Client: How does a binder satisfy the backbone hydrogen bonds of an exposed strand while also covering the partly greasy, partly polar helix beside it? That is the problem at this site on bacterial large ribosomal subunit protein uL22.

The target is: MEAKAIAKYIRLSPQKARLVAANILGRPVEEAMNILKFTPKKSAKIIGKVLHSAVANAEQISGVDIDNLTVKQVIINPGPTHKRIMTRSMGRAFRIVKRTSHITVVVAEN

My starting minibinder, of 82 residues, is: GDLDFELTVIITDGDKEIEIEYIFEEDDDPNKRRVIIFIRFIDDDGNRVLITIPQLLVRNGDDPDDDDYSIESSEESIEIIN

Folding the sequences together gives this model.
């Protein structure tokens, strides 16, 4: 049994998300949830919600015991870049770039 | 909501696969939030099944940035799609 949660278009830098992802990879799900809960970073909150969604759905649909789940994979891919036009002094247009991420969390039975 | 992203969960158990999709929408009441849950799978007869679950959620706390909600209403419909 495997549960994959895919969150797309998250307004979060992939580099920052990967630092947090490294801390939970391969850990039991309950330990990973605690690490994320007590990590004071936006990326930890978001990854924590994605992980919780995978776990909650796996428990509800497959009846799996949470104690038997391990974080098998955390994938952070760059998403589309949001580009906005802003006018600056002297009428010149300027682009502001906002990065997004696609976050995939996979949990599986031991 | 506070986070505008697409969420999809895929549960795989043996040769069976179930896809759950969440669509979040705002409500006219700032203390409420709407979610539509789509569940898709193939049944034992080979039919593609869609379960649609619209829910109305109400904030439990005082902080509008808090994601703590209770389900005020929930409906369920089941249809076969080809």
């Amino acid at each position: 049994m495997e549960a994959k949660a895919i969150a797309k278009y998250i307004r979060l830098s992939p580099q920052k998300a990967r630092l947090v992802a490294a801390n939970i990879l391969g850990r039991p799900v309950e330990e990973a949830m605690n690490i994320l809960k007590f990590t004071p970073k936006k990326s930890a909150k978001i990854i924590g919600k994605v992980l919780h969604s995978a776990v909650a759905n796996a428990e509800q649909i497959s009846g799996v015991d949470i104690d038997n789940l391990t974080v098998k994979q955390v994938i952070i891919n760059p998403g589309p870049t949001h580009k906005r036009i802003m006018t600056r002094s002297m009428g010149r247009a300027f682009r502001i770039v906002k990065r997004t991420s696609h976050i995939t969390v996979v949990v599986a039975e031991n | 909501g506070d986070l505008d992203f697409e969420l999809t969960v895929i549960i795989t158990d043996g040769d069976k696969e179930i896809e759950i999709e969440y669509i979040f929408e705002e409500d006219d009441d700032p203390n409420k939030r709407r979610v539509i849950i789509f569940i898709r799978f193939i049944d034992d007869d080979g039919n593609r099944v869609l379960i649609t679950i619209p829910q109305l959620l109400v904030r439990n706390g005082d902080d509008p940035d808090d994601d703590d909600y209770s389900i005020e209403s929930s409906e369920e419909s089941i249809e076969i799609i080809n």

Consultant: Every structure here is computed, and every effect comes from comparing predicted interfaces, with nothing measured. The binder's first strand pairs with the target's strand through the backbones of binder residues 6, 8, 10 and 12. The alternating side chains at 5, 7, 9 and 11 lie against the target's strand, the last two also reaching its helix. Each mutant is compared with the parent, meaning the best design so far.

Client: Is the L7M, I20S mutant predicted to strengthen or weaken binding?

Consultant: It is predicted to weaken it greatly. In the parent, binder Leu7 rests on target Ala7, and Ile20, on the binder's second strand, covers target Ile61. The mutant has no reliable placement. Serine may leave Ile61 exposed, though the flexible methionine could also be responsible.

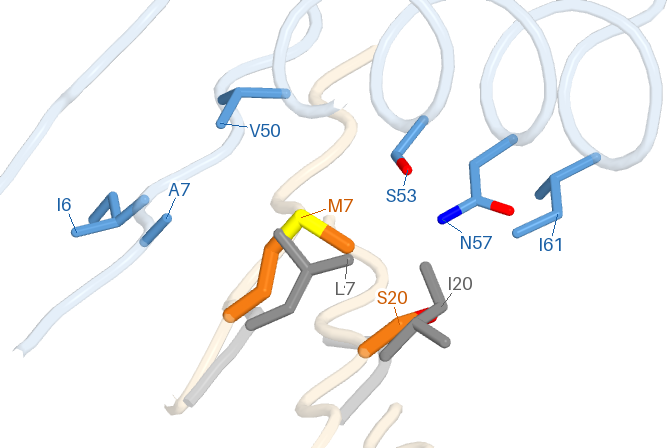
L7M and I20S near target Ala7 and Ile61, with old side chains gray, new ones orange and target residues blue. Dashes in these pictures mark polar contacts in a single prediction; only those that persist from model to model count as bonds in the text.

Client: Explain briefly how T8W, T12Y and D67V change binding.

Consultant: They sharply erode predicted binding. Binder Thr8 and Thr12 pair with the backbones of target Ile6 and Glu2, while Asp67, in a binder loop, forms a salt bridge with target Lys49. The mutant's position is uncertain, but valine cannot keep that charge pair, and the aromatic rings might crowd the paired strands.

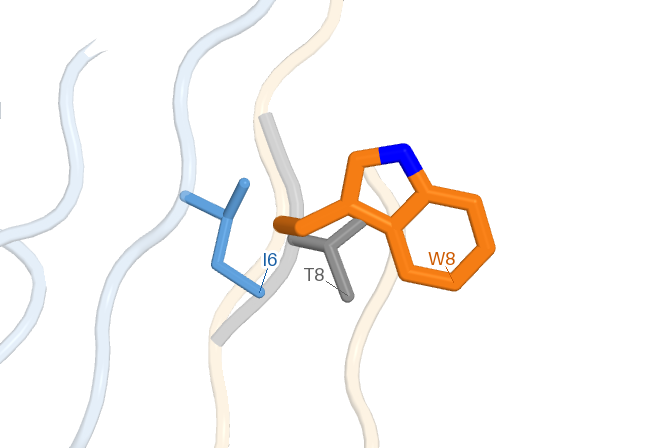
T8W beside target Ile6, laid onto the parent's pose.

Client: Tell me if L7I with I10R compromises binding.

Consultant: Yes, predicted binding is compromised. Binder Leu7 meets target Ala7, and binder Ile10 pairs with the backbone of target Lys4. No dependable new contacts emerge, so I can only suggest that arginine puts an unwelcome positive charge beside that lysine.

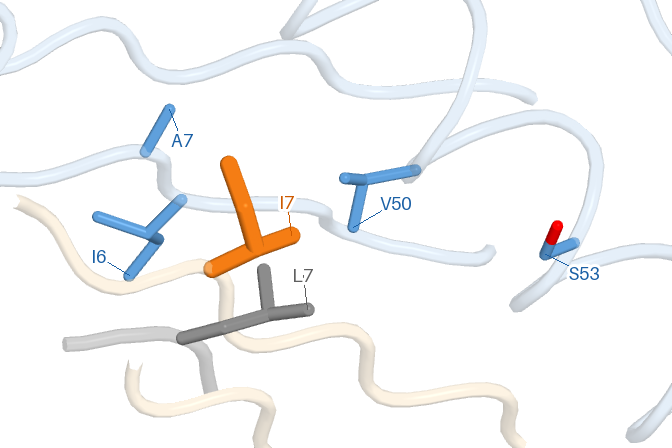
L7I with target Ile6, Ala7, Val50 and Ser53.

Client: Would F5Y, E6D and D13G strengthen or weaken binding?

Consultant: They are predicted to weaken it severely. At the ends of the binder's first strand, Phe5 covers target Ala7 and Ile10, Glu6 pairs with target Lys8 and leans on Tyr9, and Asp13 touches target Met1. The mutant finds no convincing fit. Aspartate and glycine are poor strand formers, so both ends may loosen.

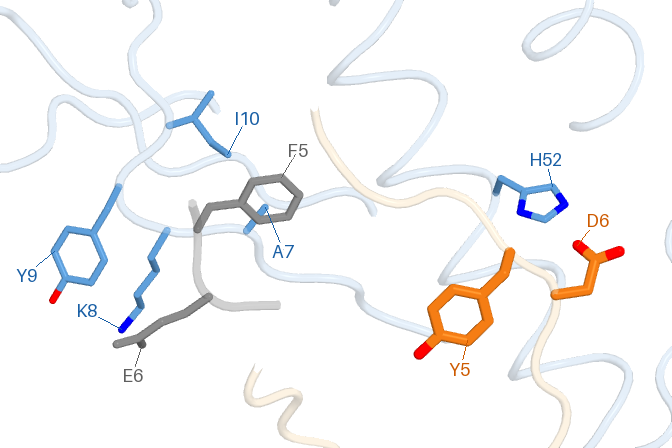
E6D and F5Y on the parent's pose, near target Ala7, Lys8, Tyr9 and Ile10.

Client: What do L7Y and Y22N do to binding?

Consultant: They erode modelled binding heavily, leaving the complex ill-defined. Tyrosine may be too large for the spot that binder Leu7 fills over target Ala7. On the binder's second strand, Tyr22 hydrogen-bonds to target Asn57, which the shorter asparagine might not reach.

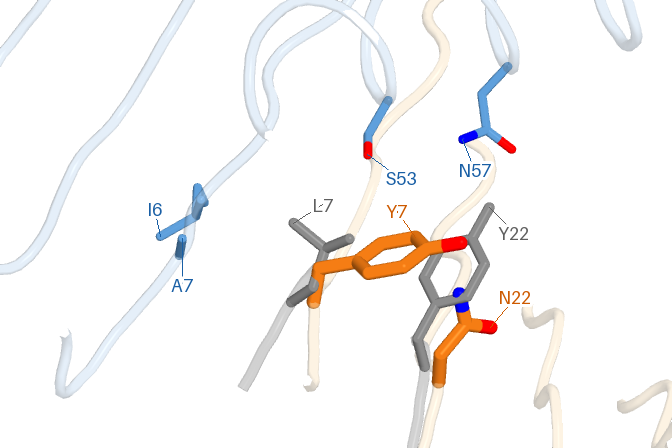
L7Y and Y22N on the parent's pose, with target Ala7, Ser53 and Asn57.

Client: Do T12L and D67Y compromise binding?

Consultant: Yes, binding is expected to suffer. The parent pairs Thr12 with target Glu2 and bridges Asp67 to target Lys49, while the mutant's contacts are uncertain. Leucine can still make backbone hydrogen bonds, but tyrosine lacks aspartate's charge, so the salt bridge is a plausible loss.

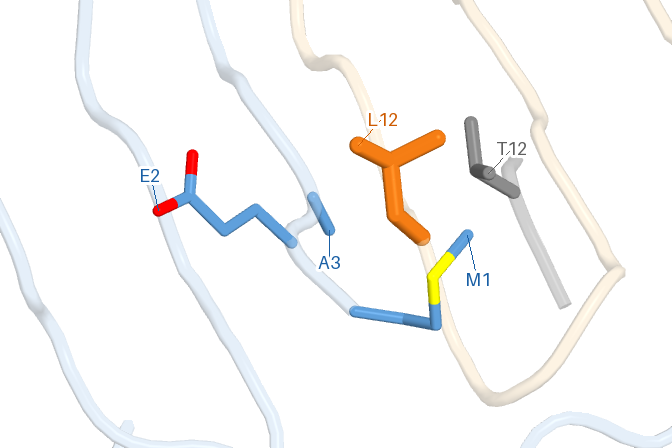
T12L beside target Met1, Glu2 and Ala3.

Client: Is the I11V, I18V, Y22R mutant predicted to bind more strongly or more weakly?

Consultant: More strongly, by prediction, and it becomes the parent. Binder Val11 gives up isoleucine's contact with target Ala3 but keeps Asn57, Ala58 and Ile61, and binder Val18 still covers Ile61. Binder Arg22 loses the hydrogen bond to Asn57 and has no lasting target partner, while binder Asp13 gains a hydrogen bond to target Ser62. The smaller valines may let the sheet settle against the helix, but no single change can take the credit.

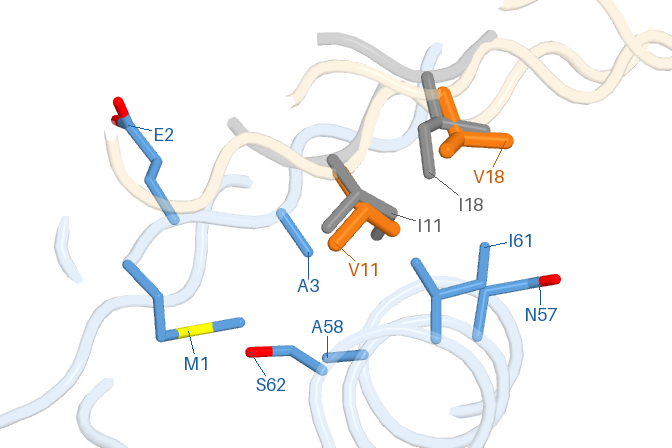
I11V and I18V with target Ala3, Asn57, Ala58, Ile61 and Ser62.

Client: How do F5N and I10V change binding?

Consultant: Predicted binding falls far below the new parent's. Binder Phe5 shields target Ala7 and Ile10, a nonpolar patch that small, polar asparagine probably covers poorly. Valine at binder position 10 could in principle keep the backbone pairing with target Lys4, but the mutant cannot be placed well enough to tell.

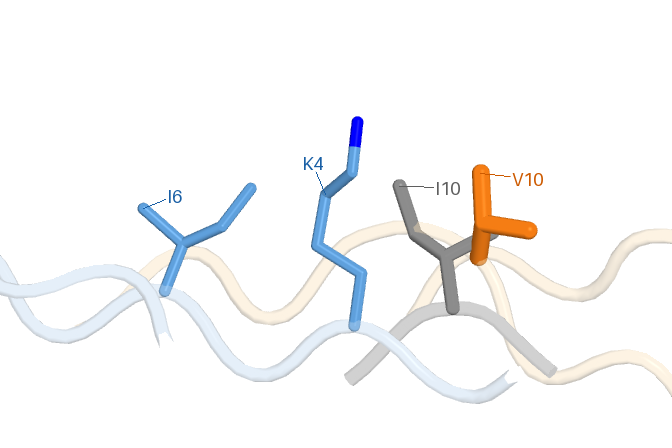
I10V on the parent's pose, beside target Lys4 and Ile6.

Client: Tell me whether T8F, V9Q and I10L compromise binding.

Consultant: Yes, predicted binding is badly compromised. Binder Val9 nestles among target Ala5, Ser53 and Asn57, flanked by the backbone pairings of binder Thr8 and Ile10. The mutant has no settled arrangement. Glutamine may be too long for that recess, and both neighbors lose the beta branching that favors a strand.

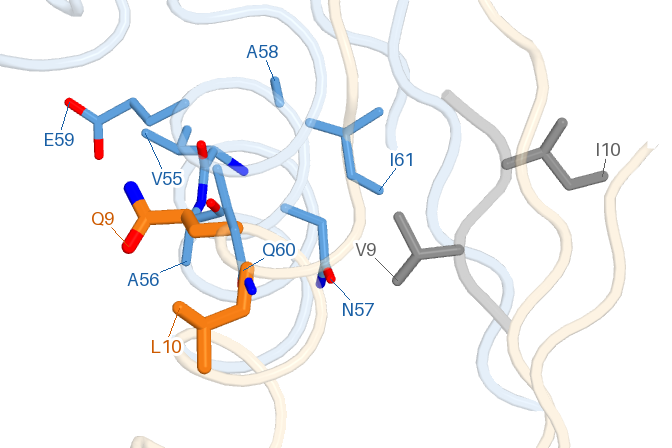
V9Q and I10L on the parent's pose, with target Asn57, Ala58 and Ile61.

Client: Should I expect stronger or weaker binding from E6R, L7I and V9M?

Consultant: Expect much weaker binding. The parent's contacts at these positions, with target Lys8, Ala7 and the recess around Ala5, have no trustworthy counterparts in the mutant. Methionine might overfill the recess, and arginine might be repelled by Lys8.

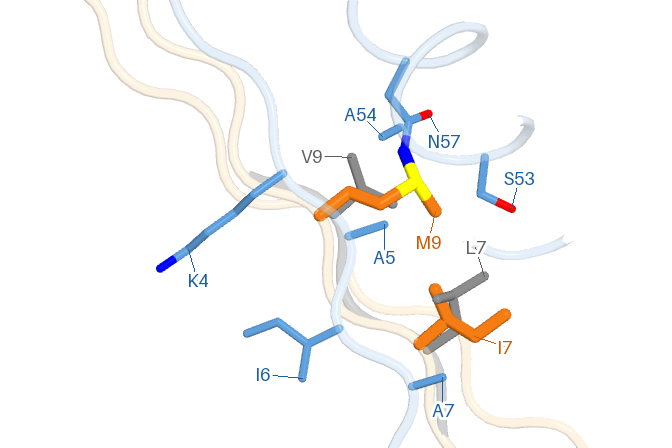
V9M and L7I with target Ala5, Ala7, Ser53 and Asn57.

Client: How do V9T and I10R affect binding?

Consultant: They erode computed binding greatly, and no clear docking remains. Threonine has nearly the shape of binder Val9, but burying its hydroxyl against target Ala5 could be costly. Arginine again replaces the binder residue paired with target Lys4, so either change could be at fault.

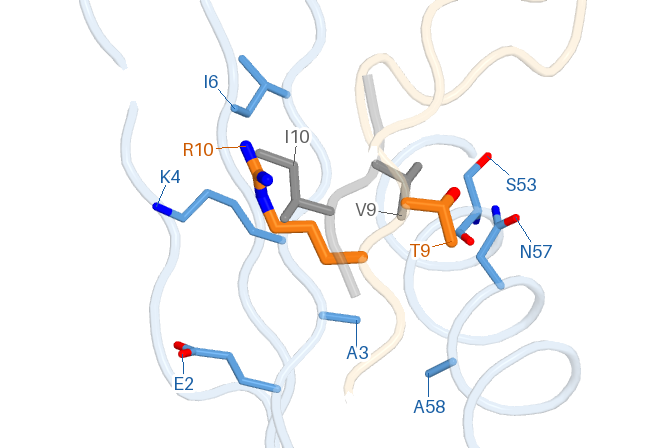
V9T and I10R on the parent's pose, near target Lys4, Ser53 and Asn57.

Client: Is binding compromised by L3D, L7W and T8S?

Consultant: Yes, severely, in the prediction. Leu3, in a binder loop, lies against target Lys49, while binder Leu7 and Thr8 meet target Ala7 and Ile6. Where the mutant sits is unclear. Tryptophan's bulk could push the strands apart, and serine supports a strand less well than threonine.

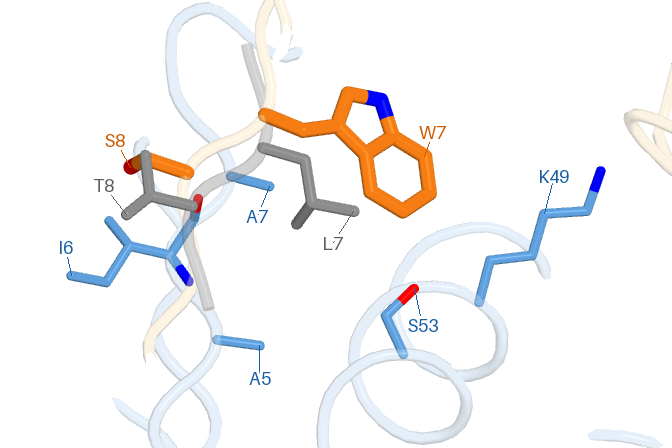
L7W and T8S on the parent's pose, with target Ile6, Ala7 and Lys49.

Client: Are D2L, L3Y and L7Q predicted to strengthen or weaken binding?

Consultant: They are predicted to weaken it by a wide margin. Binder Asp2 only grazes target Lys42, whereas binder Leu3 and Leu7 rest on target Lys49 and Ala7. Without a credible mutant complex, my inference is that polar glutamine is a poor partner for alanine's methyl group, though the loop changes may contribute.

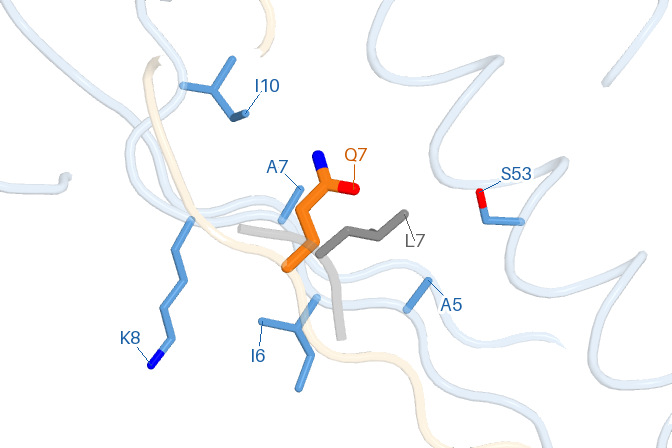
L7Q on the parent's pose, near target Ala5, Ala7 and Ser53.

Client: Explain briefly what D4L and L7V do to binding.

Consultant: They boost predicted binding, making this mutant the parent. Binder Asp4 has no consistent target contact, while Leu4 just brushes target Tyr9, and binder Val7 keeps the contact with Ala7. Binder Leu3 switches from target Lys49 to Tyr9, and binder Phe5 leaves Ala7. Nonpolar packing around the tyrosine ring may explain the gain, but the two changes are not separated.

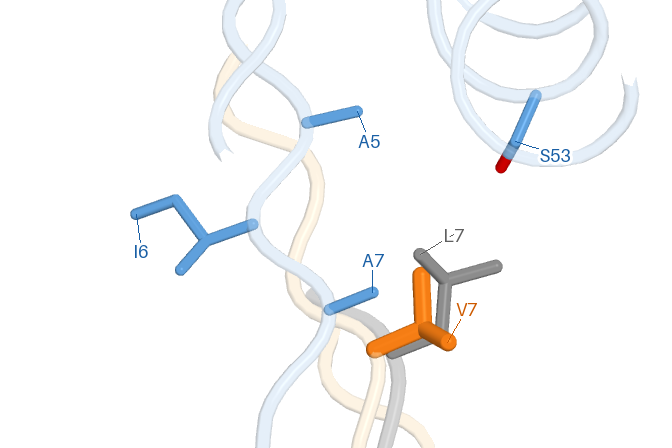
L7V with target Ala5, Ile6, Ala7 and Ser53.

Client: Tell me if V9A, I10M and V11F compromise binding.

Consultant: Yes, modelled binding drops steeply, with no secure fit. Alanine may underfill the space that binder Val9 occupies by target Ala5, while phenylalanine may crowd target Asn57, Ala58 and Ile61, where binder Val11 sits. Methionine also removes beta branching opposite target Lys4.

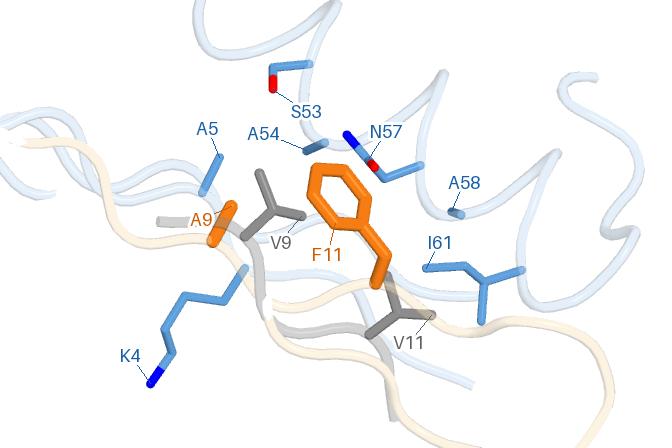
V11F and V9A on the parent's pose, with target Ala5, Asn57, Ala58 and Ile61.

Client: Do E6T and V7L strengthen or weaken binding?

Consultant: They are predicted to strengthen it, and both are kept. Binder Thr6 retains the backbone hydrogen bond with target Lys8 but loses glutamate's packing against Tyr9. The restored binder Leu7 touches target Ala7, as valine does. These contacts do not explain the gain, though threonine's preference for strands may help.

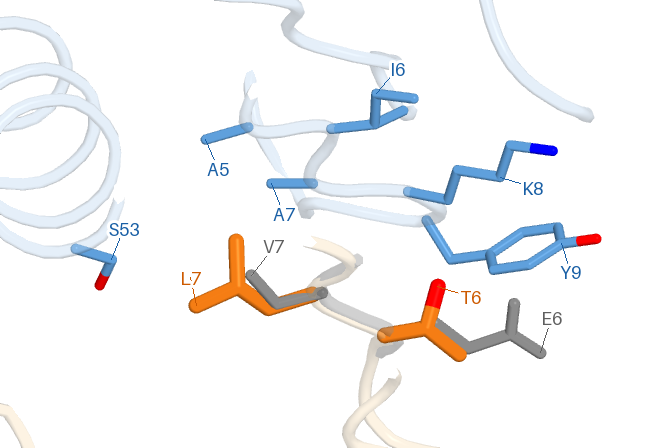
E6T and V7L with target Ala7, Lys8 and Tyr9.

Client: Which design is best overall?

Consultant: That last mutant, which carries D4L, E6T, I11V, I18V and Y22R relative to the start. Its predicted binding is far better than the starting design's, and its interface is modelled with confidence.

Its sequence is: GDLLFTLTVIVTDGDKEVEIERIFEEDDDPNKRRVIIFIRFIDDDGNRVLITIPQLLVRNGDDPDDDDYSIESSEESIEIIN

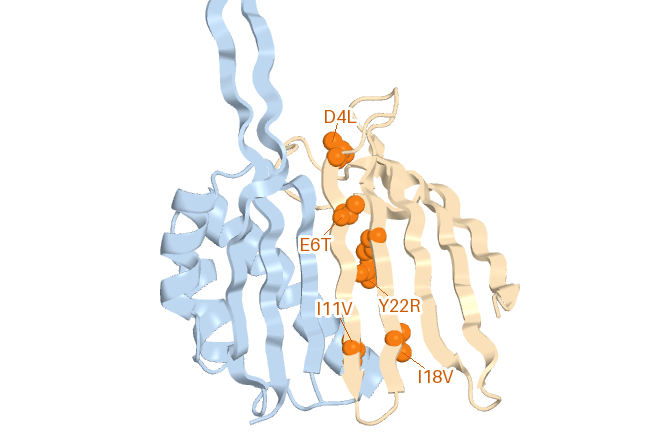
The final complex, with the target pale blue, the binder pale orange and side chains that differ from the start as orange spheres.

Client: So what does this target want from a binder?

Consultant: The predictions favor a strand whose backbone at positions 6, 8, 10 and 12 pairs with target Lys8, Ile6, Lys4 and Glu2. The best design uses beta-branched threonine or isoleucine at all four.

For packing, they favor nonpolar binder side chains of fitting size: Phe5 on target Ile10, leucine or valine at 7 on target Ala7, Val9 between strand and helix, and Val11 and Val18 against target Ile61. Around the edges, binder Leu3 covers target Tyr9, binder Asp13 hydrogen-bonds to target Ser62, and binder Asp67 balances the charge of target Lys49. The hydrogen bond from binder position 22 appears dispensable.

The predictions disfavor mutants with aromatic bulk at 7 or 11, polar replacements at 5, 7, 9 or 20, a longer or shorter side chain at 9, arginine at 10, or no negative charge at 67. Each of those comes with other changes, so treat them as cautions rather than isolated effects.